# Antibody side chains at the ThiS interface

A lysine projects from a strand of ThiS, a thiamine biosynthesis protein from Actinomycetes, and meets both the heavy and light chains of the antibody Fv described here. All structures are modeled, and every binding outcome is a prediction drawn from them, not a measurement.

Target sequence: MNVTVNGKDVELDGNATVATLLDTLGFPDKGVAVALDWAVLPRSEWDRELPDGAKVEVVTAVQGG

Starting design: VH: QVQLVQSGAEVKKPGASVKVSCKAFGYTFTDNLMHWVRQAPGQGLEWVGWINPNSGHTRYAQKFQGRVTMTRDTSISTAYMELSRLRSDDTAVYYCARPANIDEWYLDSWGQGTMVTVSS VL: DIQMTQSPSSVSASVGDRVTIACQASQYIRNSLNWYQQRPGKAPQLLIYAASNLHSGVPSRFSGSGSGTDFTLTINSLQPEDFATYYCQQDKRIPFTFGGGTKLEIK

The predicted pose of the binder on its target:
């Protein structure tokens, strides 16, 4: 499947979740907020499968490095 | 103050494997992806893949899929790239590189490069 | 894959000249375009990210412009230390791909 994350194109496995997405891209699992298709996605729903073509926004409170 | 220090040059025969290391200094190793990029002599740059040092998850360019393995040892802040079944056209300088921020993909810190020469 | 076409492959110019280097993507990449400088025998160094943002410590004579598929790196008032090869690179999606490079030679 293909999704957009912060304006970048990402190809994922067909059963990918928000949790899988964050790990693939190197985002931490703390200090981030996620919006899926214009709606804030609470952490309790991060194990839900992403729809193909989803637009995901990830906002970080703490920068690495 | 970010610094990436790579292992020394390697000379290999066709069919062998090579494992290049990249030790990270000046930041929390597990907070950023580590990329690998190569450059054949006199040629341009080619992205090989990345690893998330926290989880060990990897993404490889399709042309290297099946021949490249990226790993890390978080206890010594070191990333590794192993390339197997070497061919003469794998002769290149191999760089590790790190993005500036967790949420960006542009590469602001580069290792010094490791020359890998594949010859009979 | 997104192909990056860079022109010219080499340019010869004098100190003080204005130099432009073009980069074209085979697909729409909005502003996901970075520029690197590589001096002989050295690793690449980031100059510009997101098409137009100057990386920390890069002299203001460097600038980037463009969006979509067509991008330009400009060096205003060329200096002797700008002798290097310049690469554009898209980071819209993996595999990340680089232009073929532009070797800048100082007359």
């Amino acid at each position: 499947m293909n999704v957009t994350v912060n304006g970048k194109d990402v190809e994922l496995d067909g059963n990918a979740t928000v949790a899988t997405l964050l790990d693939t891209l190197g985002f931490p699992d703390k200090g981030v907020a996620v919006a899926l298709d214009w709606a804030v996605l609470p952490r309790s729903e991060w194990d839900r499968e992403l729809p193909d073509g989803a637009k995901v926004e990830v906002v970080t409170a703490v920068q690495g490095g | 103050q970010v610094q990436l220090v790579q292992s020394g040059a390697e000379v290999k025969k066709p069919g062998a494997s090579v494992k290049v290391s990249c030790k990270a200094f000046g930041y929390t190793f597990t907070d950023n992806l580590m990329h690998w990029v190569r450059q054949a002599p006199g040629q341009g740059l080619e992205w090989v893949g990345w690893i998330n040092p926290n989880s060990g998850h990897t993404r490889y360019a399709q042309k290297f899929q099946g021949r490249v393995t990226m790993t890390r040892d978080t206890s010594i802040s070191t990333a590794y790239m192993e390339l197997s079944r070497l061919r003469s056209d794998d002769t290149a300088v191999y760089y590790c590189a790190r993005p500036a921020n967790i949420d960006e993909w542009y590469l602001d810190s580069w290792g010094q490069g490791t020359m890998v020469t594949v010859s009979s | 894959d997104i192909q990056m076409t860079q022109s010219p492959s080499s340019v010869s110019a004098s100190v003080g000249d204005r130099v432009t280097i073009a980069c074209q993507a085979s697909q729409y990449i909005r502003n996901s375009l970075n520029w690197y400088q590589q001096r002989p025998g050295k690793a690449p160094q980031l100059l510009i990210y997101a098409a137009s943002n100057l990386h920390s410590g890069v002299p203001s004579r460097f600038s980037g412009s463009g969006s979509g598929t067509d991008f330009t790196l400009t060096i205003n008032s060329l200096q002797p230390e700008d002798f290097a090869t310049y690469y554009c690179q898209q980071d819209k999606r993996i595999p990340f791909t680089f232009g073929g490079g532009t070797k800048l030679e100082i007359k």

Numbering runs sequentially along each chain and follows no antibody scheme. Binder residues are marked heavy or light.

The lysine is target Lys8. At the start, the light chain engages it and its neighbors Gly7 and Asp9, while the heavy chain covers target Asp23 through Pro28, a helix end and the loop beyond it. Each round mutates the running best and is compared with it.

## CDR-H2 and CDR-L1 along the target strand

Round 1 puts phenylalanine in place of heavy Arg59. What this does to predicted binding is reduce it sharply. In CDR-H2, the arginine hydrogen bonds to the backbone of target Glu11 and rests against Thr24. Phenylalanine cannot make that bond, but the variant has no reliable modeled position on the target, so the cause of the drop remains open. The starting design stays the running best.

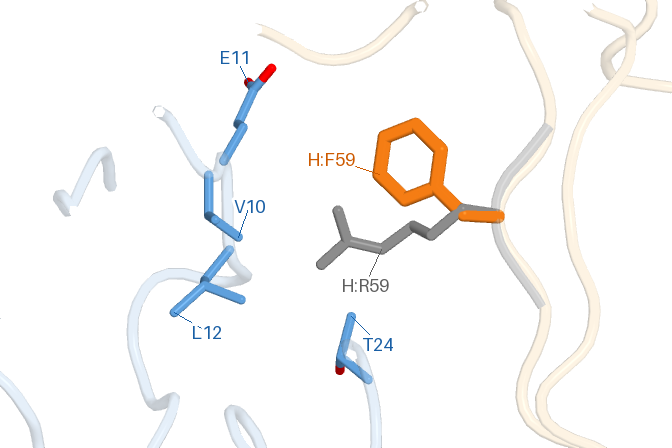
Phenylalanine in place of heavy Arg59, overlaid on the earlier pose near target Glu11 and Thr24, with the old side chain gray, the new one orange and target residues blue. Throughout, dashed lines are the polar contacts of just the one model drawn; the text goes by what most predictions agree on, which may be fewer bonds.

In round 2, with aspartate in place of light Ser32, predicted binding improves. The CDR-L1 serine hydrogen bonds to target Lys8, whereas aspartate lies against it and forms a salt bridge. Light Asp91 already pairs with this lysine, and a second negative charge probably suits it better than a neutral hydroxyl. Light Arg30 also settles against target Gly7, bringing its own positive charge near Lys8. The mutation is carried forward.

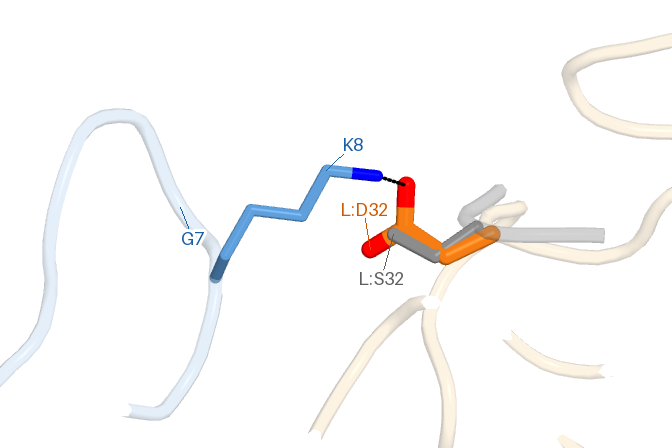
Aspartate in place of light Ser32, beside target Gly7 and Lys8.

## Around the target's tail, strand and helix

Round 3 tries leucine in place of heavy Asn101. The variant is predicted to bind about as well as the running best. This CDR-H3 asparagine only grazes target Gly64 and Gly65, and leucine finds no lasting contact, so little appears to be lost or gained. Asparagine stays.

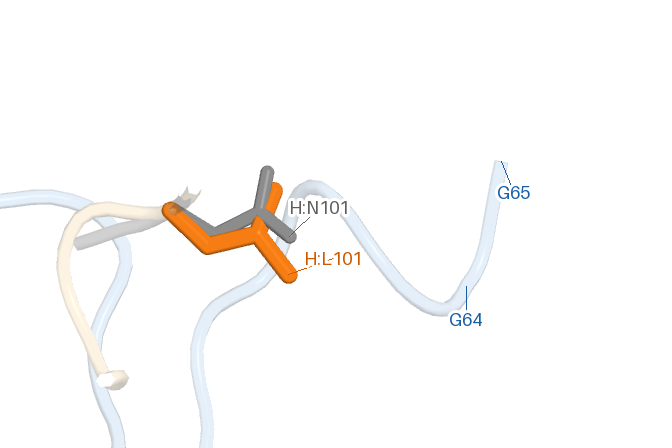
Leucine in place of heavy Asn101, near target Gly64 and Gly65.

Round 4 combines tryptophan in place of light Arg30 with glutamate in place of light Asp91. Owing to the pair, the modeled complex weakens greatly. Beforehand, the arginine sits against target Gly7, and the CDR-L3 aspartate holds target Lys8 through a salt bridge and a backbone hydrogen bond. The variant cannot be placed with confidence. A bulky ring or a longer acid could disturb this fit, but neither is tested alone. Both are dropped.

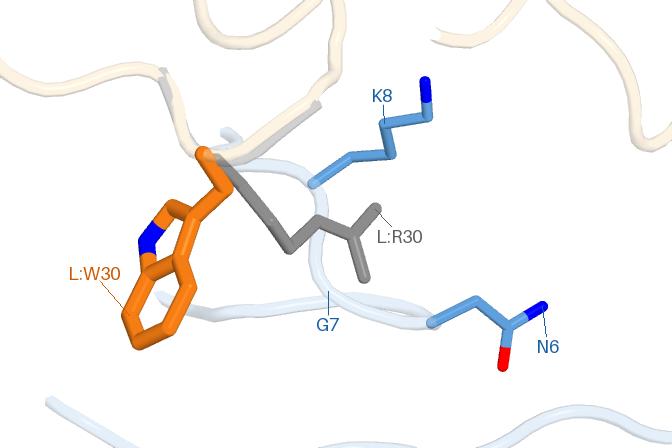
Tryptophan in place of light Arg30, overlaid on the earlier pose near target Asn6, Gly7 and Lys8.

Round 5 puts tyrosine in place of heavy Asn52. Its predicted effect, relative to the running best, is a large loss of binding. The CDR-H2 asparagine hydrogen bonds to both the backbone and the side chain of target Asp23. No trustworthy pose emerges with tyrosine, so it is only an inference that the large ring cannot fit where the compact amide does. Asparagine is retained.

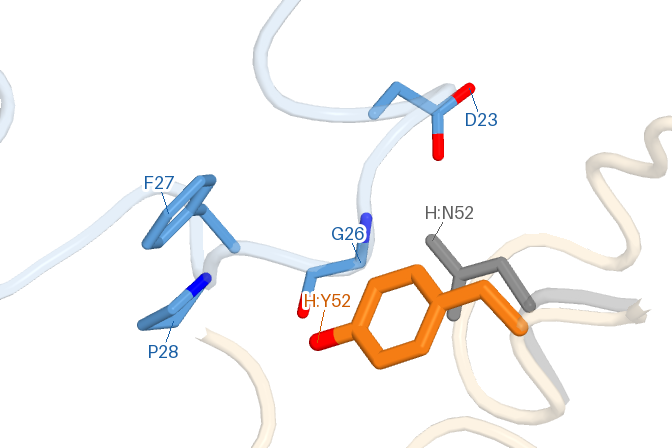
Tyrosine in place of heavy Asn52, overlaid on the earlier pose near target Asp23, Gly26, Phe27 and Pro28.

## CDR-H3 and the polar contacts at target Asp9 and Glu11

In round 6, with phenylalanine in place of heavy Asp103, computed binding improves. Aspartate contacts only target Phe27. The new ring keeps that contact and reaches Val58, Val59 and Thr60 on a target strand. This surface is largely nonpolar, so it probably favors a ring that can cover it over a charged group that prefers water. The mutation joins the running best.

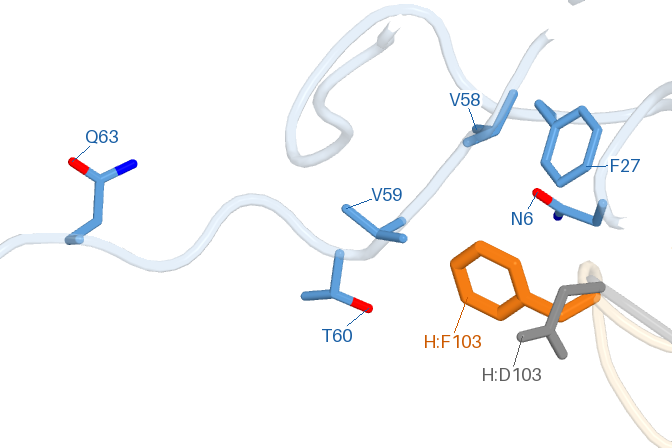
Phenylalanine in place of heavy Asp103, with target Phe27, Val58, Val59 and Thr60.

Round 7 tries lysine in place of light Arg93. The variant is expected to bind the target about as well. Arginine in CDR-L3 lies against target Asp9 and forms a salt bridge with it, while lysine keeps only the packing. The bridge may be dispensable because light Lys92 pairs with the same aspartate. The running best keeps arginine.

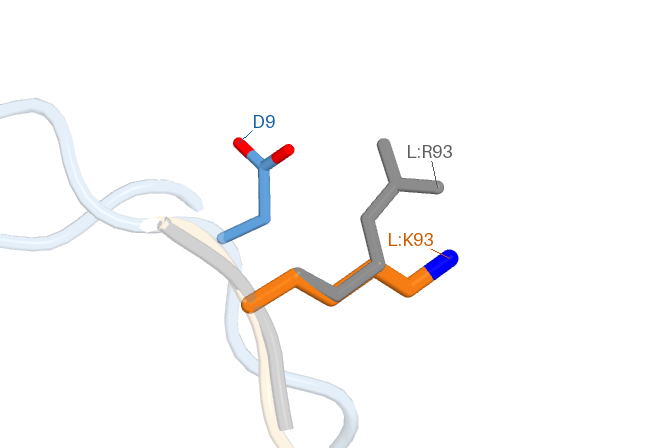
Lysine in place of light Arg93, beside target Asp9.

Round 8 puts leucine in place of heavy Arg59, which leaves the modeled complex about as stable as before. Leucine gives up the hydrogen bond to the target Glu11 backbone but still touches Thr24, and heavy Trp105 gains contact with target Leu25. The bond therefore seems unnecessary in this design, and its loss alone is a poor explanation for round 1. Leucine is not adopted.

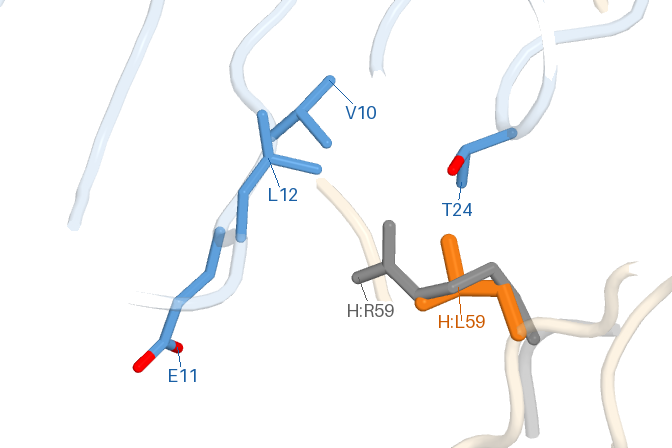
Leucine in place of heavy Arg59, near target Val10, Glu11, Leu12 and Thr24.

Round 9 pairs proline in place of heavy Ala100 with arginine in place of heavy Phe103. What the pair does to predicted binding is reduce it. Neither alanine nor proline holds a steady target contact. Arginine hydrogen bonds to the backbone of target Val58 and touches Thr60, but loses the ring's packing against Phe27 and the valines, although heavy Ile102 picks up target Phe27. Lost nonpolar contact is a plausible cause, though proline may also alter the loop. Neither is kept.

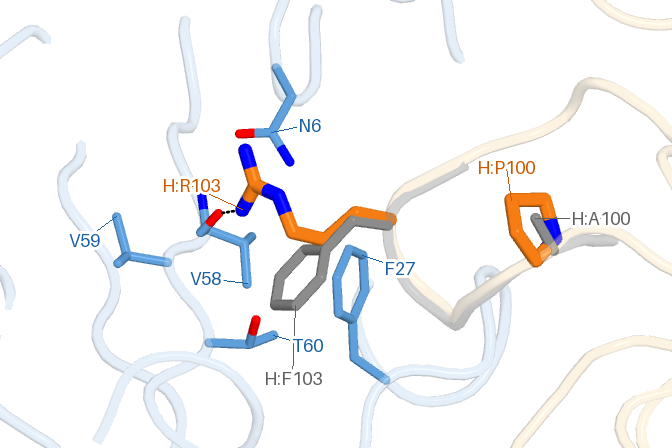
Arginine in place of heavy Phe103 and proline in place of heavy Ala100, with target Phe27, Val58, Val59 and Thr60.

## The heavy chain at the target helix and loop

Round 10 brings lysine in place of heavy Asn54 and proline in place of heavy Ile102. With both, predicted binding improves. The CDR-H2 asparagine has no stable partner on the target, whereas lysine reaches target Asp29 for a salt bridge. Proline rests on target Pro28 as isoleucine does, and neighboring heavy Phe103 extends its contacts to target Pro28 and Val32. The gain could come from the charge pair, a stiffer CDR-H3 or both. The two are carried forward together.

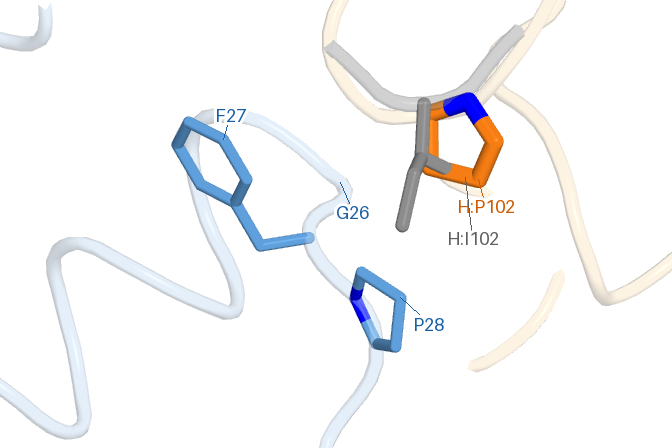
Proline in place of heavy Ile102, beside target Gly26, Phe27 and Pro28.

Round 11 tries arginine in place of heavy Ser55 and tyrosine in place of heavy Arg59. The variant is predicted to bind about as well as the running best. The new arginine trades serine's hydrogen bond to target Asp23 for salt bridges with Asp23 and Asp29. Tyrosine preserves the bond to the target Glu11 backbone and lies against Val10 and Glu11, so a ring can be accommodated here.

Elsewhere, heavy His57 shifts from target Thr24 to Asp23, and light Asp32 and light Lys92 lose some packing against the target strand. Gains and losses may cancel, and neither mutation is kept.

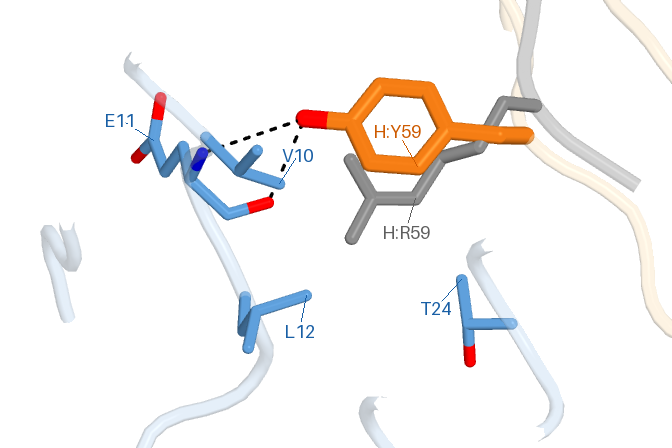
Tyrosine in place of heavy Arg59, near target Val10, Glu11, Leu12 and Thr24.

## CDR-H3 and CDR-L3

Round 12 puts serine in place of heavy Phe103. Owing to this mutation, the modeled complex weakens. Phenylalanine spans target Phe27, Pro28, Val32, Val58 and Val59, while serine reaches only Phe27. This single change supports the idea that covering the nonpolar patch matters. Phenylalanine stays.

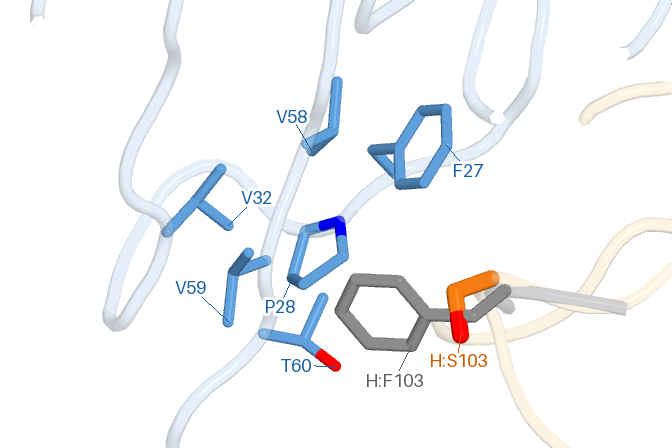
Serine in place of heavy Phe103, with target Phe27, Pro28, Val32, Val58 and Val59.

Round 13 puts histidine in place of light Lys92. What this does to predicted binding is essentially nothing. The salt bridge to target Asp9 becomes a hydrogen bond, and the bond to the target Gly7 backbone disappears. Both residues lie against Asp9 and pair with it backbone to backbone, which may matter more than charge. Lysine remains.

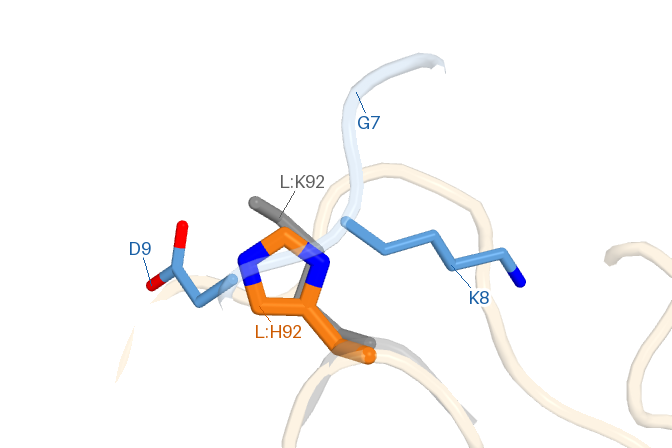
Histidine in place of light Lys92, beside target Gly7, Lys8 and Asp9.

In round 14, with tyrosine in place of heavy Phe103, computed binding holds steady. Tyrosine covers the same nonpolar patch and adds a hydrogen bond to target Thr60. The ring appears to do the work, while the hydroxyl may simply exchange a water partner for a protein one. The running best is unchanged.

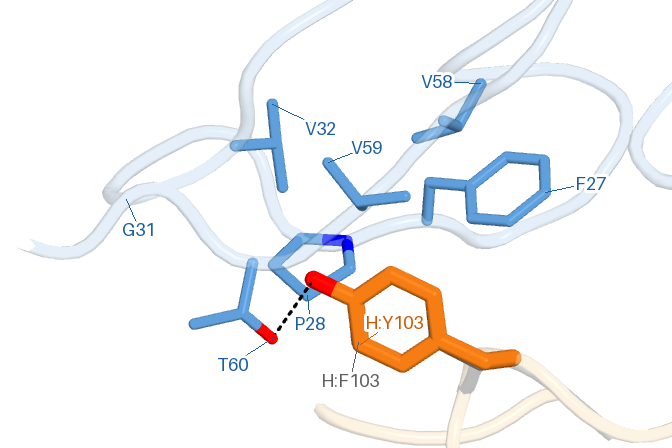
Tyrosine in place of heavy Phe103, with target Phe27, Pro28, Val32, Val58, Val59 and Thr60.

## The light chain around target Lys8

Round 15 tries isoleucine in place of light Asp32. The variant is predicted to bind the target worse. Isoleucine still touches target Lys8 but cannot pair with its charge, and light Arg30 loses its contacts with target Asn6 and Gly7. Heavy Glu104 gains a salt bridge to the lysine and heavy Trp105 meets target Leu25, apparently without making up the difference. Aspartate is retained.

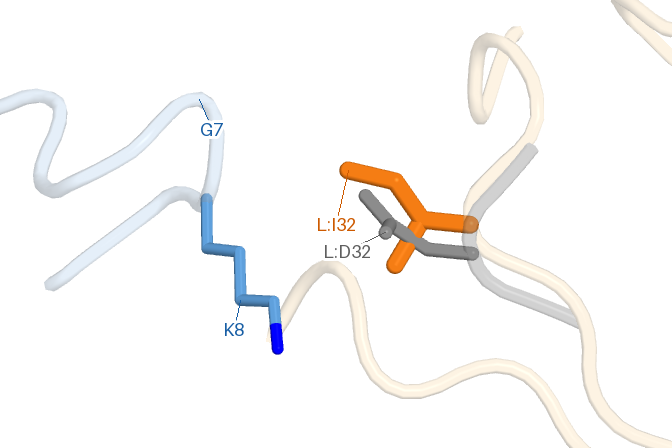
Isoleucine in place of light Asp32, beside target Gly7 and Lys8.

Round 16 combines glycine in place of light Asp32 with threonine in place of light Asp91. Owing to these mutations, the modeled complex weakens severely. Both salt bridges to target Lys8 vanish, as glycine makes no lasting contact and threonine only brushes the lysine. Light Arg30 again lets go of target Asn6 and Gly7, and heavy Trp105 trades target Val10 for Leu25. Removing both acids is the likely cause, though the threonine's share is not isolated. Neither is kept.

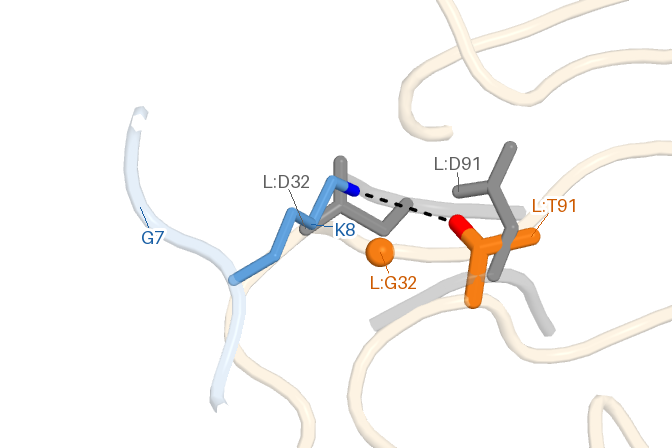
Glycine in place of light Asp32 and threonine in place of light Asp91, beside target Gly7 and Lys8.

## The whole interface

The best design overall comes from round 10 and carries light Asp32, heavy Lys54, heavy Pro102 and heavy Phe103. It is predicted to bind far better than the start, and its interface is modeled with confidence.

Final design: VH: QVQLVQSGAEVKKPGASVKVSCKAFGYTFTDNLMHWVRQAPGQGLEWVGWINPKSGHTRYAQKFQGRVTMTRDTSISTAYMELSRLRSDDTAVYYCARPANPFEWYLDSWGQGTMVTVSS VL: DIQMTQSPSSVSASVGDRVTIACQASQYIRNDLNWYQQRPGKAPQLLIYAASNLHSGVPSRFSGSGSGTDFTLTINSLQPEDFATYYCQQDKRIPFTFGGGTKLEIK

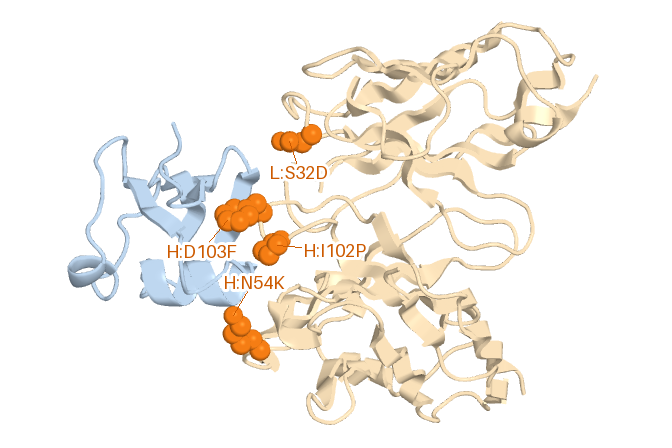
The final complex, with the target pale blue, the binder pale orange and side chains that differ from the start as orange spheres.

The predictions favor two main anchors. One is a pair of aspartates, light Asp32 and light Asp91, around target Lys8. The other is an aromatic ring at heavy position 103, phenylalanine or tyrosine, over target Phe27, Pro28 and the nearby valines. They also favor keeping the compact amide of heavy Asn52 against target Asp23, and adding heavy Lys54 and heavy Pro102 together, facing target Asp29 and Pro28. Heavy Leu33, Trp50 and Trp105 supply further packing but are never varied.

There is more latitude at heavy position 101 and light positions 92 and 93, where the substitutions tried change little. Heavy position 59 accepts leucine, or tyrosine alongside heavy Arg55, yet phenylalanine fares badly in the starting design.

The predictions argue against removing the acids around target Lys8, placing small polar or charged side chains at heavy position 103, putting tyrosine at heavy position 52, and combining light Trp30 with light Glu91.